# Antibody Fv variants against the arsenate-mycothiol transferase ArsC2

Target, bacterial ArsC2: MTKILILCTGNTCRSQMAEGFLKSFDSELEVYSAGVKPESMVNPNAIKVMNELGIDISGGKPQDVNEFIKDSFDYVITVCDNAKETCPVFLGDVKEQLHIGFEDPADAAGTDEEILSVFRKIRDEIKVEFTRFYRGKIKNQDG

Starting Fv: VH: QVQLVQSGAEVKKPGASVKVSCKAFGYTFTDYFIHWVRQAPGQGLEWVGWIFPYNGRTNYAQKFQGRVTMTRDTSISTAYMELSRLRSDDTAVYYCARTTIALGAFGIWGQGTMVTVSS VL: DIQMTQSPSSVSASVGDRVTIACRASESFRYGLNWYQQRPGKAPQLLIYAAKELESGVPSRFSGSGSGTDFTLTINSLQPEDFATYYCQQLDDKLATFGGGTKLEIK

Predicted complex (target, then binder):
């Protein structure tokens, strides 16, 4: 069973959505997400836009990356935007460490619909990139 | 209080070995990496390597491969660095430091152990 | 291994001055850079982690910036206790590297 950890700073938006997508792609994947400064809850707008695609992430809980340092992973994927923020490094046991960065939708401002539009844009980018990862790294290894 | 306490100063002859200890207090020893960093007199900081006390995994700077061994004893929350085949240019203060896993920053440092290698 | 080059190697300044210290990596790395202060005869102390985040208890006159290969530490309004040696450090792919240090001296 392939074990995957997705890392961000707060673990409320991007990493939660990416975890949701990977779990929806393949129920045999063991997928977790975490942050270096986890916040208290998954962002409600992230939950809403993922529900639009039929993916329920409302049960997610932001987690501290230090809770995973004793585990072994096949992939650790950082999803923060290196141009605007600092990604965590994972020193634990991992076969392949990857970076797939996205803008933080939590910074969006405006009306509720303008904010949701930003969340949908980032959600869709995450879907594209994680579909590419899944097909390129995971399905190619199922051989 | 979170702290790292190191063993006392050592004087060694060329060709000998030295083993420096680093005892952890105030936190769960197995949850954090321990790094070793040395500083020759009047010089900068030089990274030696790390150990993860949970499972004993190590990683050493290339310069020290084959001469350094890092171990730990989890029953007494103590990390060790042993440097063999000592030369005069190994004279330095040797620090242990604890880092957070995700950030790679050395937030807690031991007081340092002076190792002097002289004939 | 990633090489870290600090500049300047030393700088003379007066209390109240603004000082900027640079650190350059030989290649890009994904994670932020850390900064340390070392006073004579003491162990280093963490000032900045993740390029720009102040460690607990560090005065706000210290700030960090940069990404990719180029990073800076800035000290606004130098105080007497700030005269020390400063080191940058990175950790990537399980290897750590320090810069050569910058000695900040009173003018």
């Amino acid at each position: 069973m392939t074990k995957i950890l997705i890392l961000c700073t707060g673990n409320t938006c991007r990493s939660q959505m990416a975890e949701g997508f990977l779990k929806s792609f393949d129920s045999e994947l063991e997928v977790y997400s975490a942050g270096v400064k986890p916040e208290s809850m998954v962002n409600p707008n992230a939950i809403k836009v993922m529900n639009e695609l039929g993916i329920d992430i409302s049960g997610g809980k932001p987690q501290d990356v230090n809770e995973f340092i004793k585990d072994s992973f096949d992939y650790v994927i950082t999803v923060c935007d290196n141009a605007k923020e600092t990604c965590p490094v994972f020193l634990g046991d991992v076969k392949e460490q990857l970076h797939i960065g996205f803008e933080d939708p939590a910074d969006a401002a405006g009306t509720d619909e303008e904010i949701l539009s930003v969340f949908r844009k980032i959600r869709d980018e995450i879907k594209v990139e994680f579909t590419r990862f899944y097909r390129g790294k995971i399905k190619n290894q199922d051989g | 209080q979170v702290q790292l306490v190191q063993s006392g100063a050592e004087v060694k002859k060329p060709g000998a070995s030295v083993k420096v200890s680093c005892k952890a207090f105030g936190y769960t020893f197995t949850d954090y990496f321990i790094h070793w960093v040395r500083q020759a007199p009047g010089q900068g900081l030089e990274w030696v390597g790390w150990i993860f006390p949970y499972n004993g995994r190590t990683n050493y700077a290339q310069k020290f491969q084959g001469r350094v061994t890092m171990t730990r004893d989890t029953s007494i929350s103590t990390a060790y660095m042993e440097l063999s085949r000592l030369r005069s240019d190994d004279t330095a203060v040797y620090y242990c430091a604890r880092t957070t896993i995700a950030l790679g920053a050395f937030g807690i440092w031991g007081q340092g152990t002076m190792v002097t290698v002289s004939s | 291994d990633i090489q870290m080059t600090q500049s300047p190697s030393s700088v003379s300044a007066s209390v109240g001055d603004r000082v900027t210290i640079a650190c350059r990596a030989s290649e890009s790395f994904r994670y932020g850079l850390n900064w340390y202060q070392q006073r004579p005869g003491k162990a280093p102390q963490l000032l900045i982690y993740a390029a720009k985040e102040l460690e607990s208890g560090v005065p706000s006159r210290f700030s960090g910036s940069g990404s990719g290969t180029d990073f800076t530490l800035t000290i606004n309004s130098l105080q007497p206790e700030d005269f020390a040696t400063y080191y940058c450090q990175q950790l990537d792919d399980k290897l750590a590297t320090f810069g050569g240090g910058t000695k900040l001296e009173i003018k």

Numbering runs sequentially along each chain; binder residues are marked heavy or light. The structures and every effect on binding came from computational prediction, and none was measured.

The site centred on a largely hydrophobic stretch of target loops. Heavy F33 and I101 lay against target I69 and L91, light Y31 covered target P88 and V89, and heavy A102 formed a backbone hydrogen bond with target V89. Heavy F52 and Y54 rested on target K70, and salt bridges joined heavy D31 to that lysine and light E53 to target K37.

Variant 1. Light Y31→R/Y49→D left predicted affinity about unchanged. Light Y31 had covered target P88 and V89 and hydrogen-bonded to target Q97, whereas arginine kept only V89. Light Y49 had grazed target K37, and aspartate found no lasting partner. The tyrosines' extra contacts therefore seemed dispensable, but neither swap was kept.

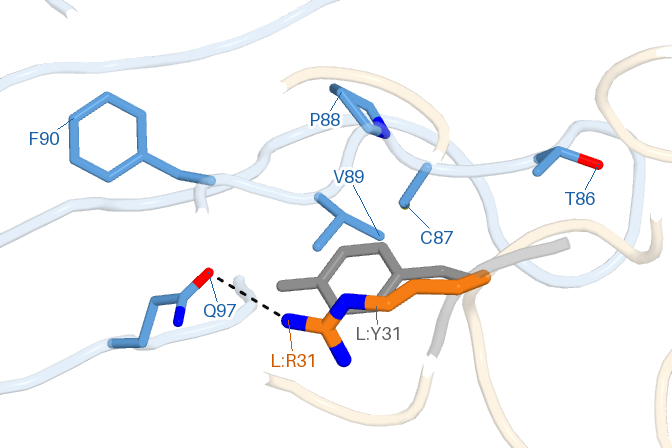
Light Y31→R near target P88, V89 and Q97, with the old side chain gray, the new one orange and target residues blue. The close-ups each come from a single predicted structure, whose polar contacts are dashed; some don't hold up in repeat predictions, and the text doesn't count them.

Variant 2. Heavy I101→H/light Y31→H came out ahead in the prediction and became the best design so far. Heavy I101 had touched target I69 and L91; histidine kept I69 and lay against target N66, forming a hydrogen bond with it. Light H31 stayed on target V89 and traded the bond to Q97 for bonds to the backbone of target C87 and P88. Histidine can both pack and hydrogen-bond, which plausibly suited this mix of nonpolar and polar groups, though neither swap could be credited separately.

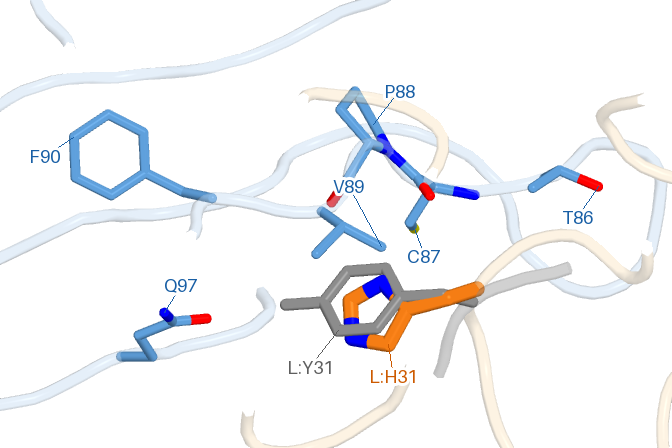
Light Y31→H beside target C87, P88, V89 and Q97.

Variant 3. With heavy F52→R/light R30→K, predicted affinity decreased sharply. Heavy F52 had rested on target I69 and K70, and light R30 on target N82, C87 and H99. The complex could not be modelled reliably, so there were no new contacts to compare. A positive charge replacing an aromatic ring beside target K70 was one possible cause.

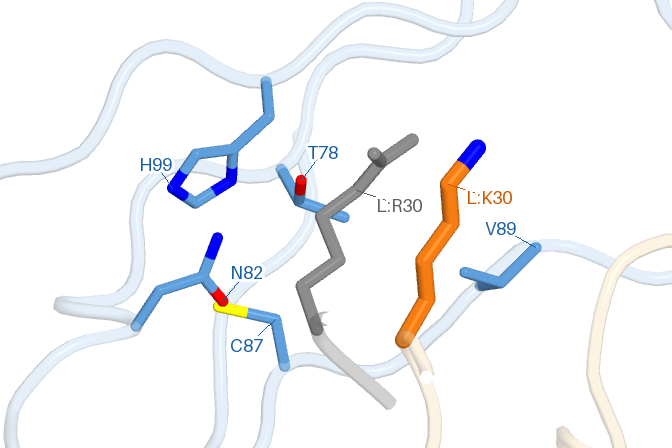
Light R30→K with target N82, C87 and H99.

Variant 4. Heavy L103→Q/light E53→D increased predicted affinity, and both swaps were carried forward. Heavy L103 had only brushed target V36 and V89, while the glutamine amide hydrogen-bonded to target N66. Light E53 was by now scarcely in touch with target K37, and the shorter aspartate made a salt bridge to it. Two marginal contacts had become defined polar ones, which may have outweighed the loss of light A50's packing against target T86.

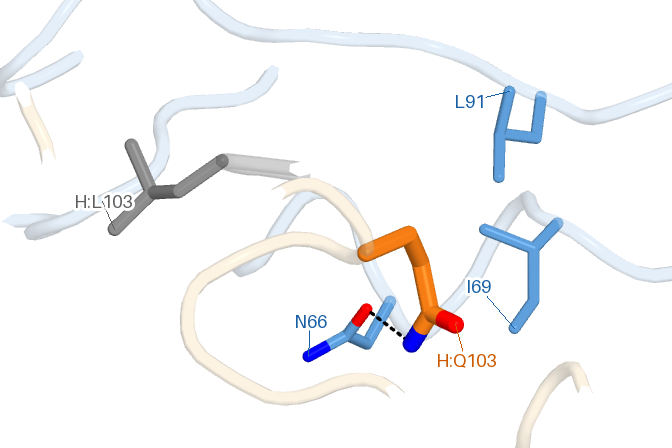
Heavy L103→Q near target N66, I69 and L91, with the old binder superimposed on the new pose.

Variant 5. Heavy D31→K/light D93→E came out far behind in the prediction. The charge reversal replaced heavy D31's salt bridge to target K70 with one to target E67. Light 93 had no stable contact as either acid. Elsewhere, heavy R57 left target D93, and light H31 lost its bond to target C87. The new ion pair was probably a poor substitute for the old one, although the heavy swap was not tested alone.

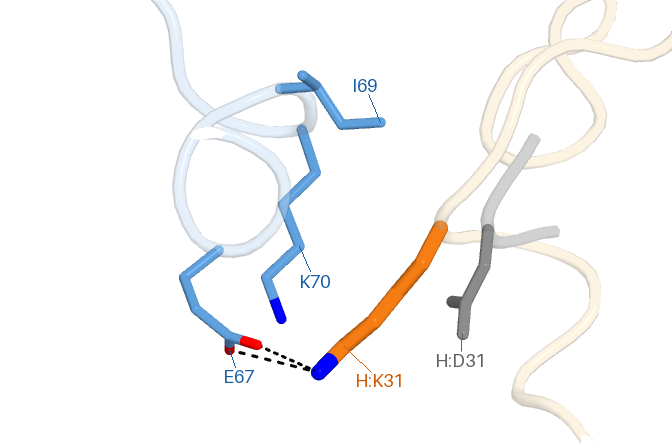
Heavy D31→K near target E67, I69 and K70.

Variant 6. Predicted affinity increased with heavy G107→D/light L91→M, making this the best design so far. Heavy 107 made no persistent target contact before or after, and light M91 sat on target V89 and L91 just as leucine had. Light D93 gained a hydrogen bond to the backbone of target F90, while light H31 lost its bonds to target C87 and P88, and light K94 its bond to target G92. These contacts did not clearly explain the gain.

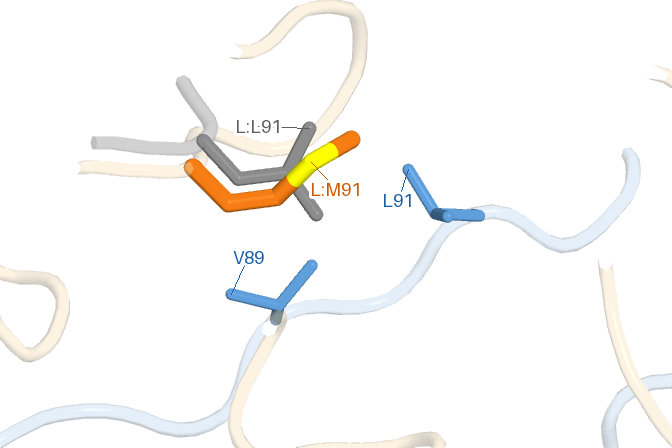
Light L91→M beside target V89 and L91.

Variant 7. Light R30→K/H31→N came out about level in the prediction and was set aside. Lysine lost arginine's hydrogen bond to target T78 but preserved the packing against target N82, C87 and H99 and the backbone bond to C87. Asparagine stayed on target V89 and added bonds to the backbone of C87 and P88. Tolerance of lysine here suggested that heavy F52→R had been the main problem in variant 3.

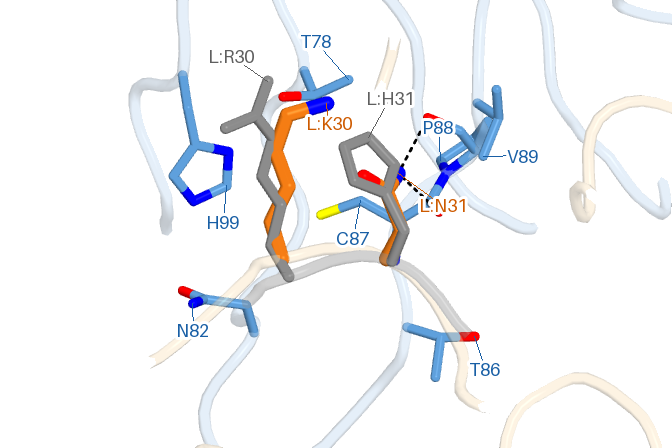
Light R30→K/H31→N with target T78, N82, C87, P88, V89 and H99.

Variant 8. Heavy F52→T/light H31→W brought a large decrease in predicted affinity. Heavy F52 had covered target I69 and K70, and light H31 target V89, but the variant gave no trustworthy binding arrangement. Threonine may have been too small to replace the ring, or tryptophan too bulky beside the target loop.

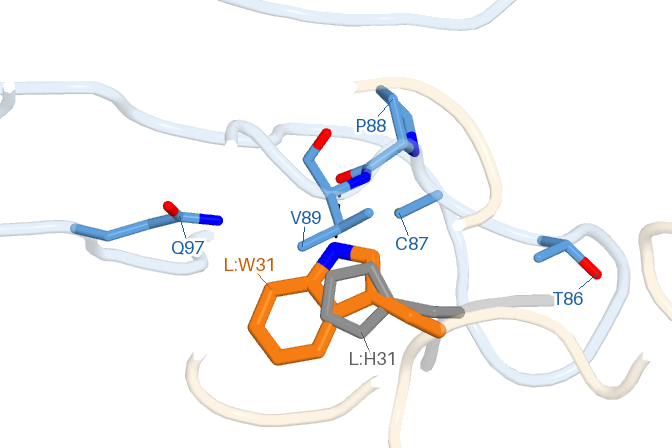
Light H31→W near target C87, P88, V89 and Q97.

Variant 9. Heavy F33→V/light D93→Y fell far behind in the prediction. Valine still touched target L91, as phenylalanine had. Tyrosine kept light 93 against target Q97 but lost the hydrogen bond to the backbone of target F90. Heavy R57 also lost its bond to target L91, light R30 its bond to target T78, and light M91 its contact with target V89. New polar contacts from heavy R57 and light H31 apparently did not compensate, and either swap could have unsettled the fit.

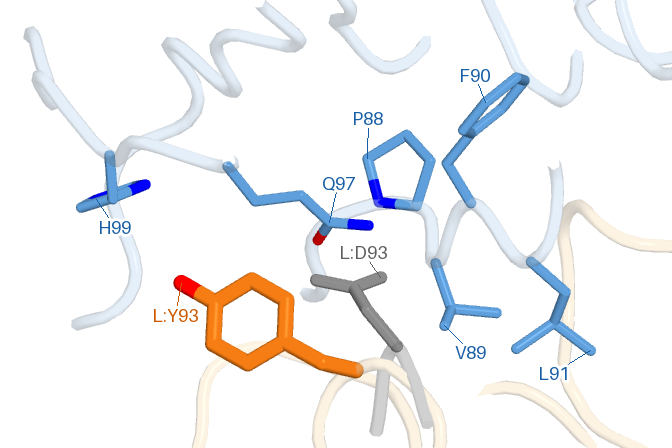
Light D93→Y beside target F90, L91 and Q97.

Variant 10. Predicted affinity hardly moved with light G32→A/A50→G, and the swaps were dropped. Before and after, light 32 only skimmed target T86 and C87, and light 50 only T86. Adding or removing a methyl group seemed to matter little at such loose contacts.

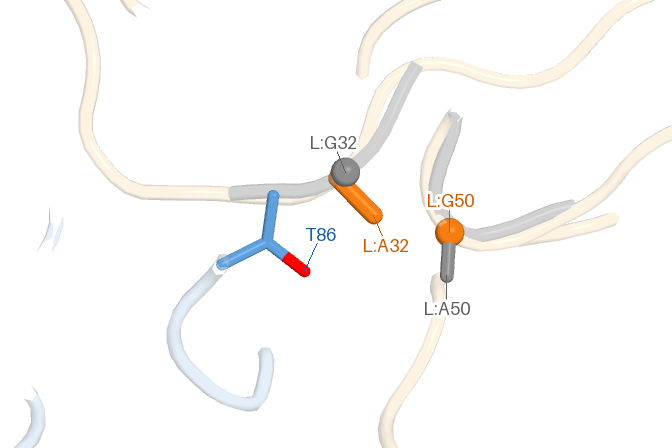
Light G32→A/A50→G beside target T86.

Variant 11. Light A50→S/D53→Y finished roughly even with the best design so far in the prediction and was not adopted. Serine, like alanine, merely grazed target T86. Tyrosine gave up the salt bridge to target K37 without finding another partner, while light H31 picked up a contact with target C87. The bridge thus appeared nonessential, perhaps because water competes well for such charges.

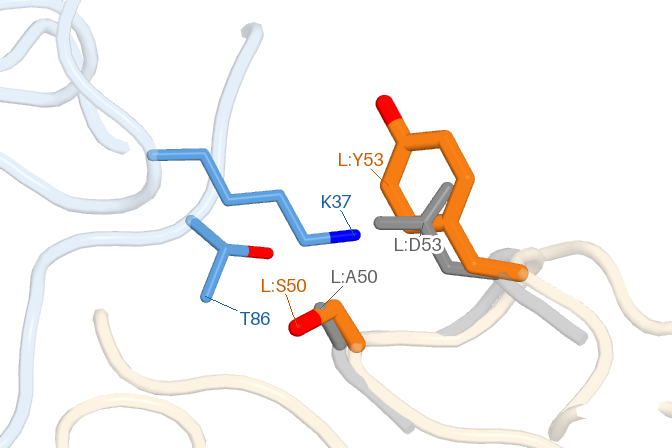
Light A50→S/D53→Y near target K37 and T86.

Variant 12. For heavy F33→M/A102→V, predicted affinity decreased steeply. Methionine retained the contact with target L91. Valine kept target V36 and added V65, but lost alanine's backbone hydrogen bond with target V89, possibly because its branched side chain held the backbones apart. Heavy R57, light R30 and light M91 lost the same contacts as in variant 9, so removing the heavy F33 ring, common to both variants, may also have contributed.

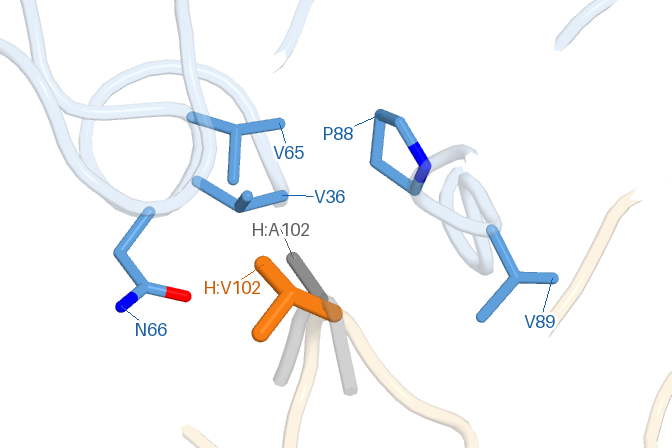
Heavy A102→V among target V36, V65 and V89.

Variant 13. Heavy R57→K/A102→D came out behind in the prediction. Arginine had lain against target D93 and hydrogen-bonded to the backbone of target L91; lysine made a salt bridge to target D93 instead. Heavy D102 remained on target V36 but, like valine, lost the backbone bond with V89. Light R30 and D93 also lost hydrogen bonds, while light H31 regained two. The result fitted a preference for a small residue at heavy 102, without isolating it.

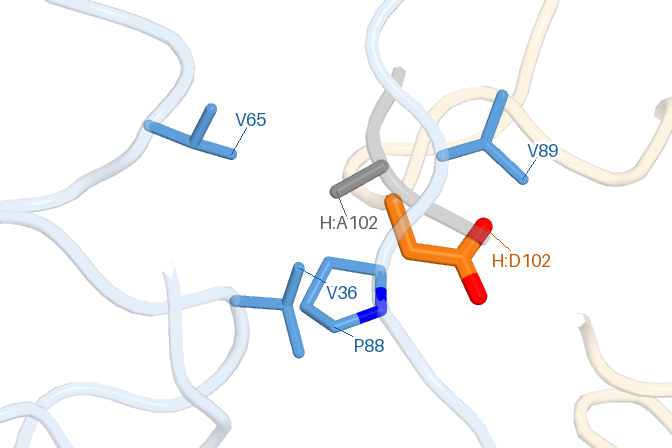
Heavy A102→D among target V36, V65, P88 and V89.

Variant 14. Light D53→E/M91→L, which restored two starting residues, left predicted affinity much the same and was not retained. Glutamate lost the salt bridge to target K37, and leucine held target V89 but not L91. This again made the bridge look optional, and it cast doubt on methionine as the sole source of the gain in variant 6.

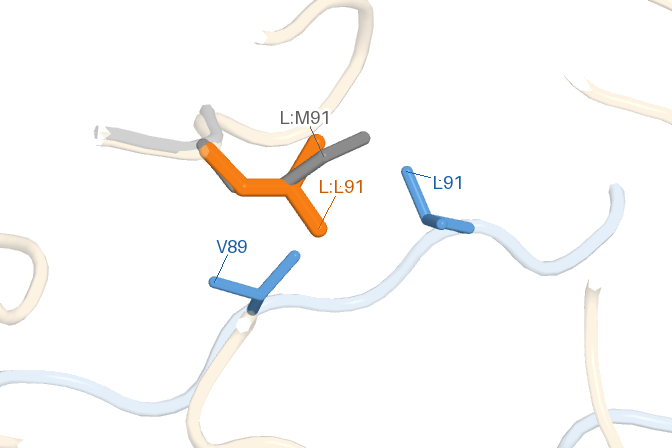
Light M91→L beside target V89 and L91.

Variant 15. The prediction put heavy F52→H/light R30→I far behind. Histidine exchanged phenylalanine's packing against target I69 and K70 for a hydrogen bond to the I69 backbone. Isoleucine kept light R30's contacts except the bond to target T78, much as the tolerated lysine had. Heavy R57 and light D93 lost their bonds to the target backbone. Lost hydrophobic packing at heavy 52 seemed the likelier cause, consistent with variants 3 and 8.

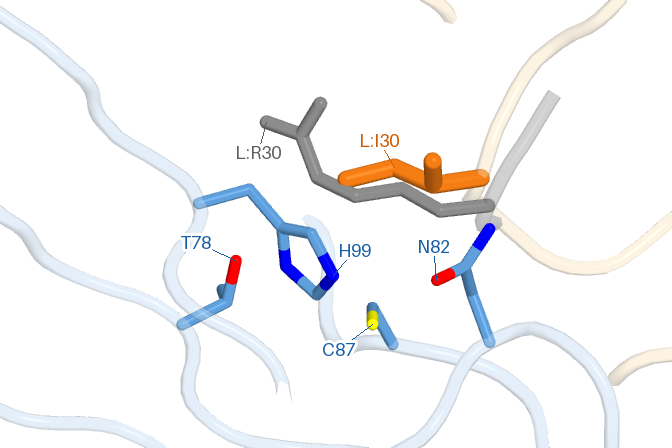
Light R30→I with target T78, N82, C87 and H99.

The overall best was variant 6, carrying heavy I101→H/L103→Q/G107→D and light Y31→H/E53→D/L91→M. It came out far ahead of the start in the prediction, with a confidently modelled interface.

Final Fv: VH: QVQLVQSGAEVKKPGASVKVSCKAFGYTFTDYFIHWVRQAPGQGLEWVGWIFPYNGRTNYAQKFQGRVTMTRDTSISTAYMELSRLRSDDTAVYYCARTTHAQGAFDIWGQGTMVTVSS VL: DIQMTQSPSSVSASVGDRVTIACRASESFRHGLNWYQQRPGKAPQLLIYAAKDLESGVPSRFSGSGSGTDFTLTINSLQPEDFATYYCQQMDDKLATFGGGTKLEIK

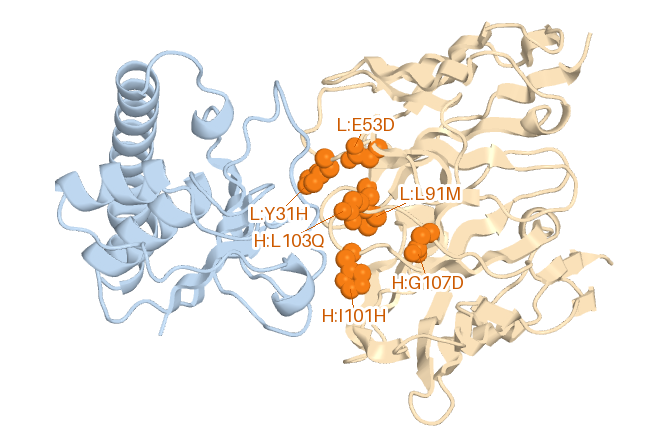
The whole final complex, with the target pale blue, the binder pale orange and side chains that differ from the start as orange spheres.

Against this target, the predictions favored aromatic packing on the hydrophobic loops: heavy F52 on target I69 and K70, and heavy F33 on target L91. They also favored an acid at heavy 31 facing target K70, and a small alanine at heavy 102, whose backbone paired with target V89. Heavy R57 and light D93 bonded to the same loop's backbone at target L91 and F90, and light R30 spanned target T78, N82, C87 and H99.

Around that core, the preferred designs had side chains able to both pack and hydrogen-bond: histidine at heavy 101, glutamine at heavy 103, and histidine or asparagine at light 31, although their hydrogen bonds did not persist in the final model. Methionine or leucine served at light 91, and light 32, 50 and 53 were permissive. Because swaps came in pairs, these assignments remain inferences. On that basis, the predictions argued against replacing either interface phenylalanine, enlarging heavy 102, reversing the charge at heavy 31, or giving up the backbone bonds along target V89 to L91 for new salt bridges.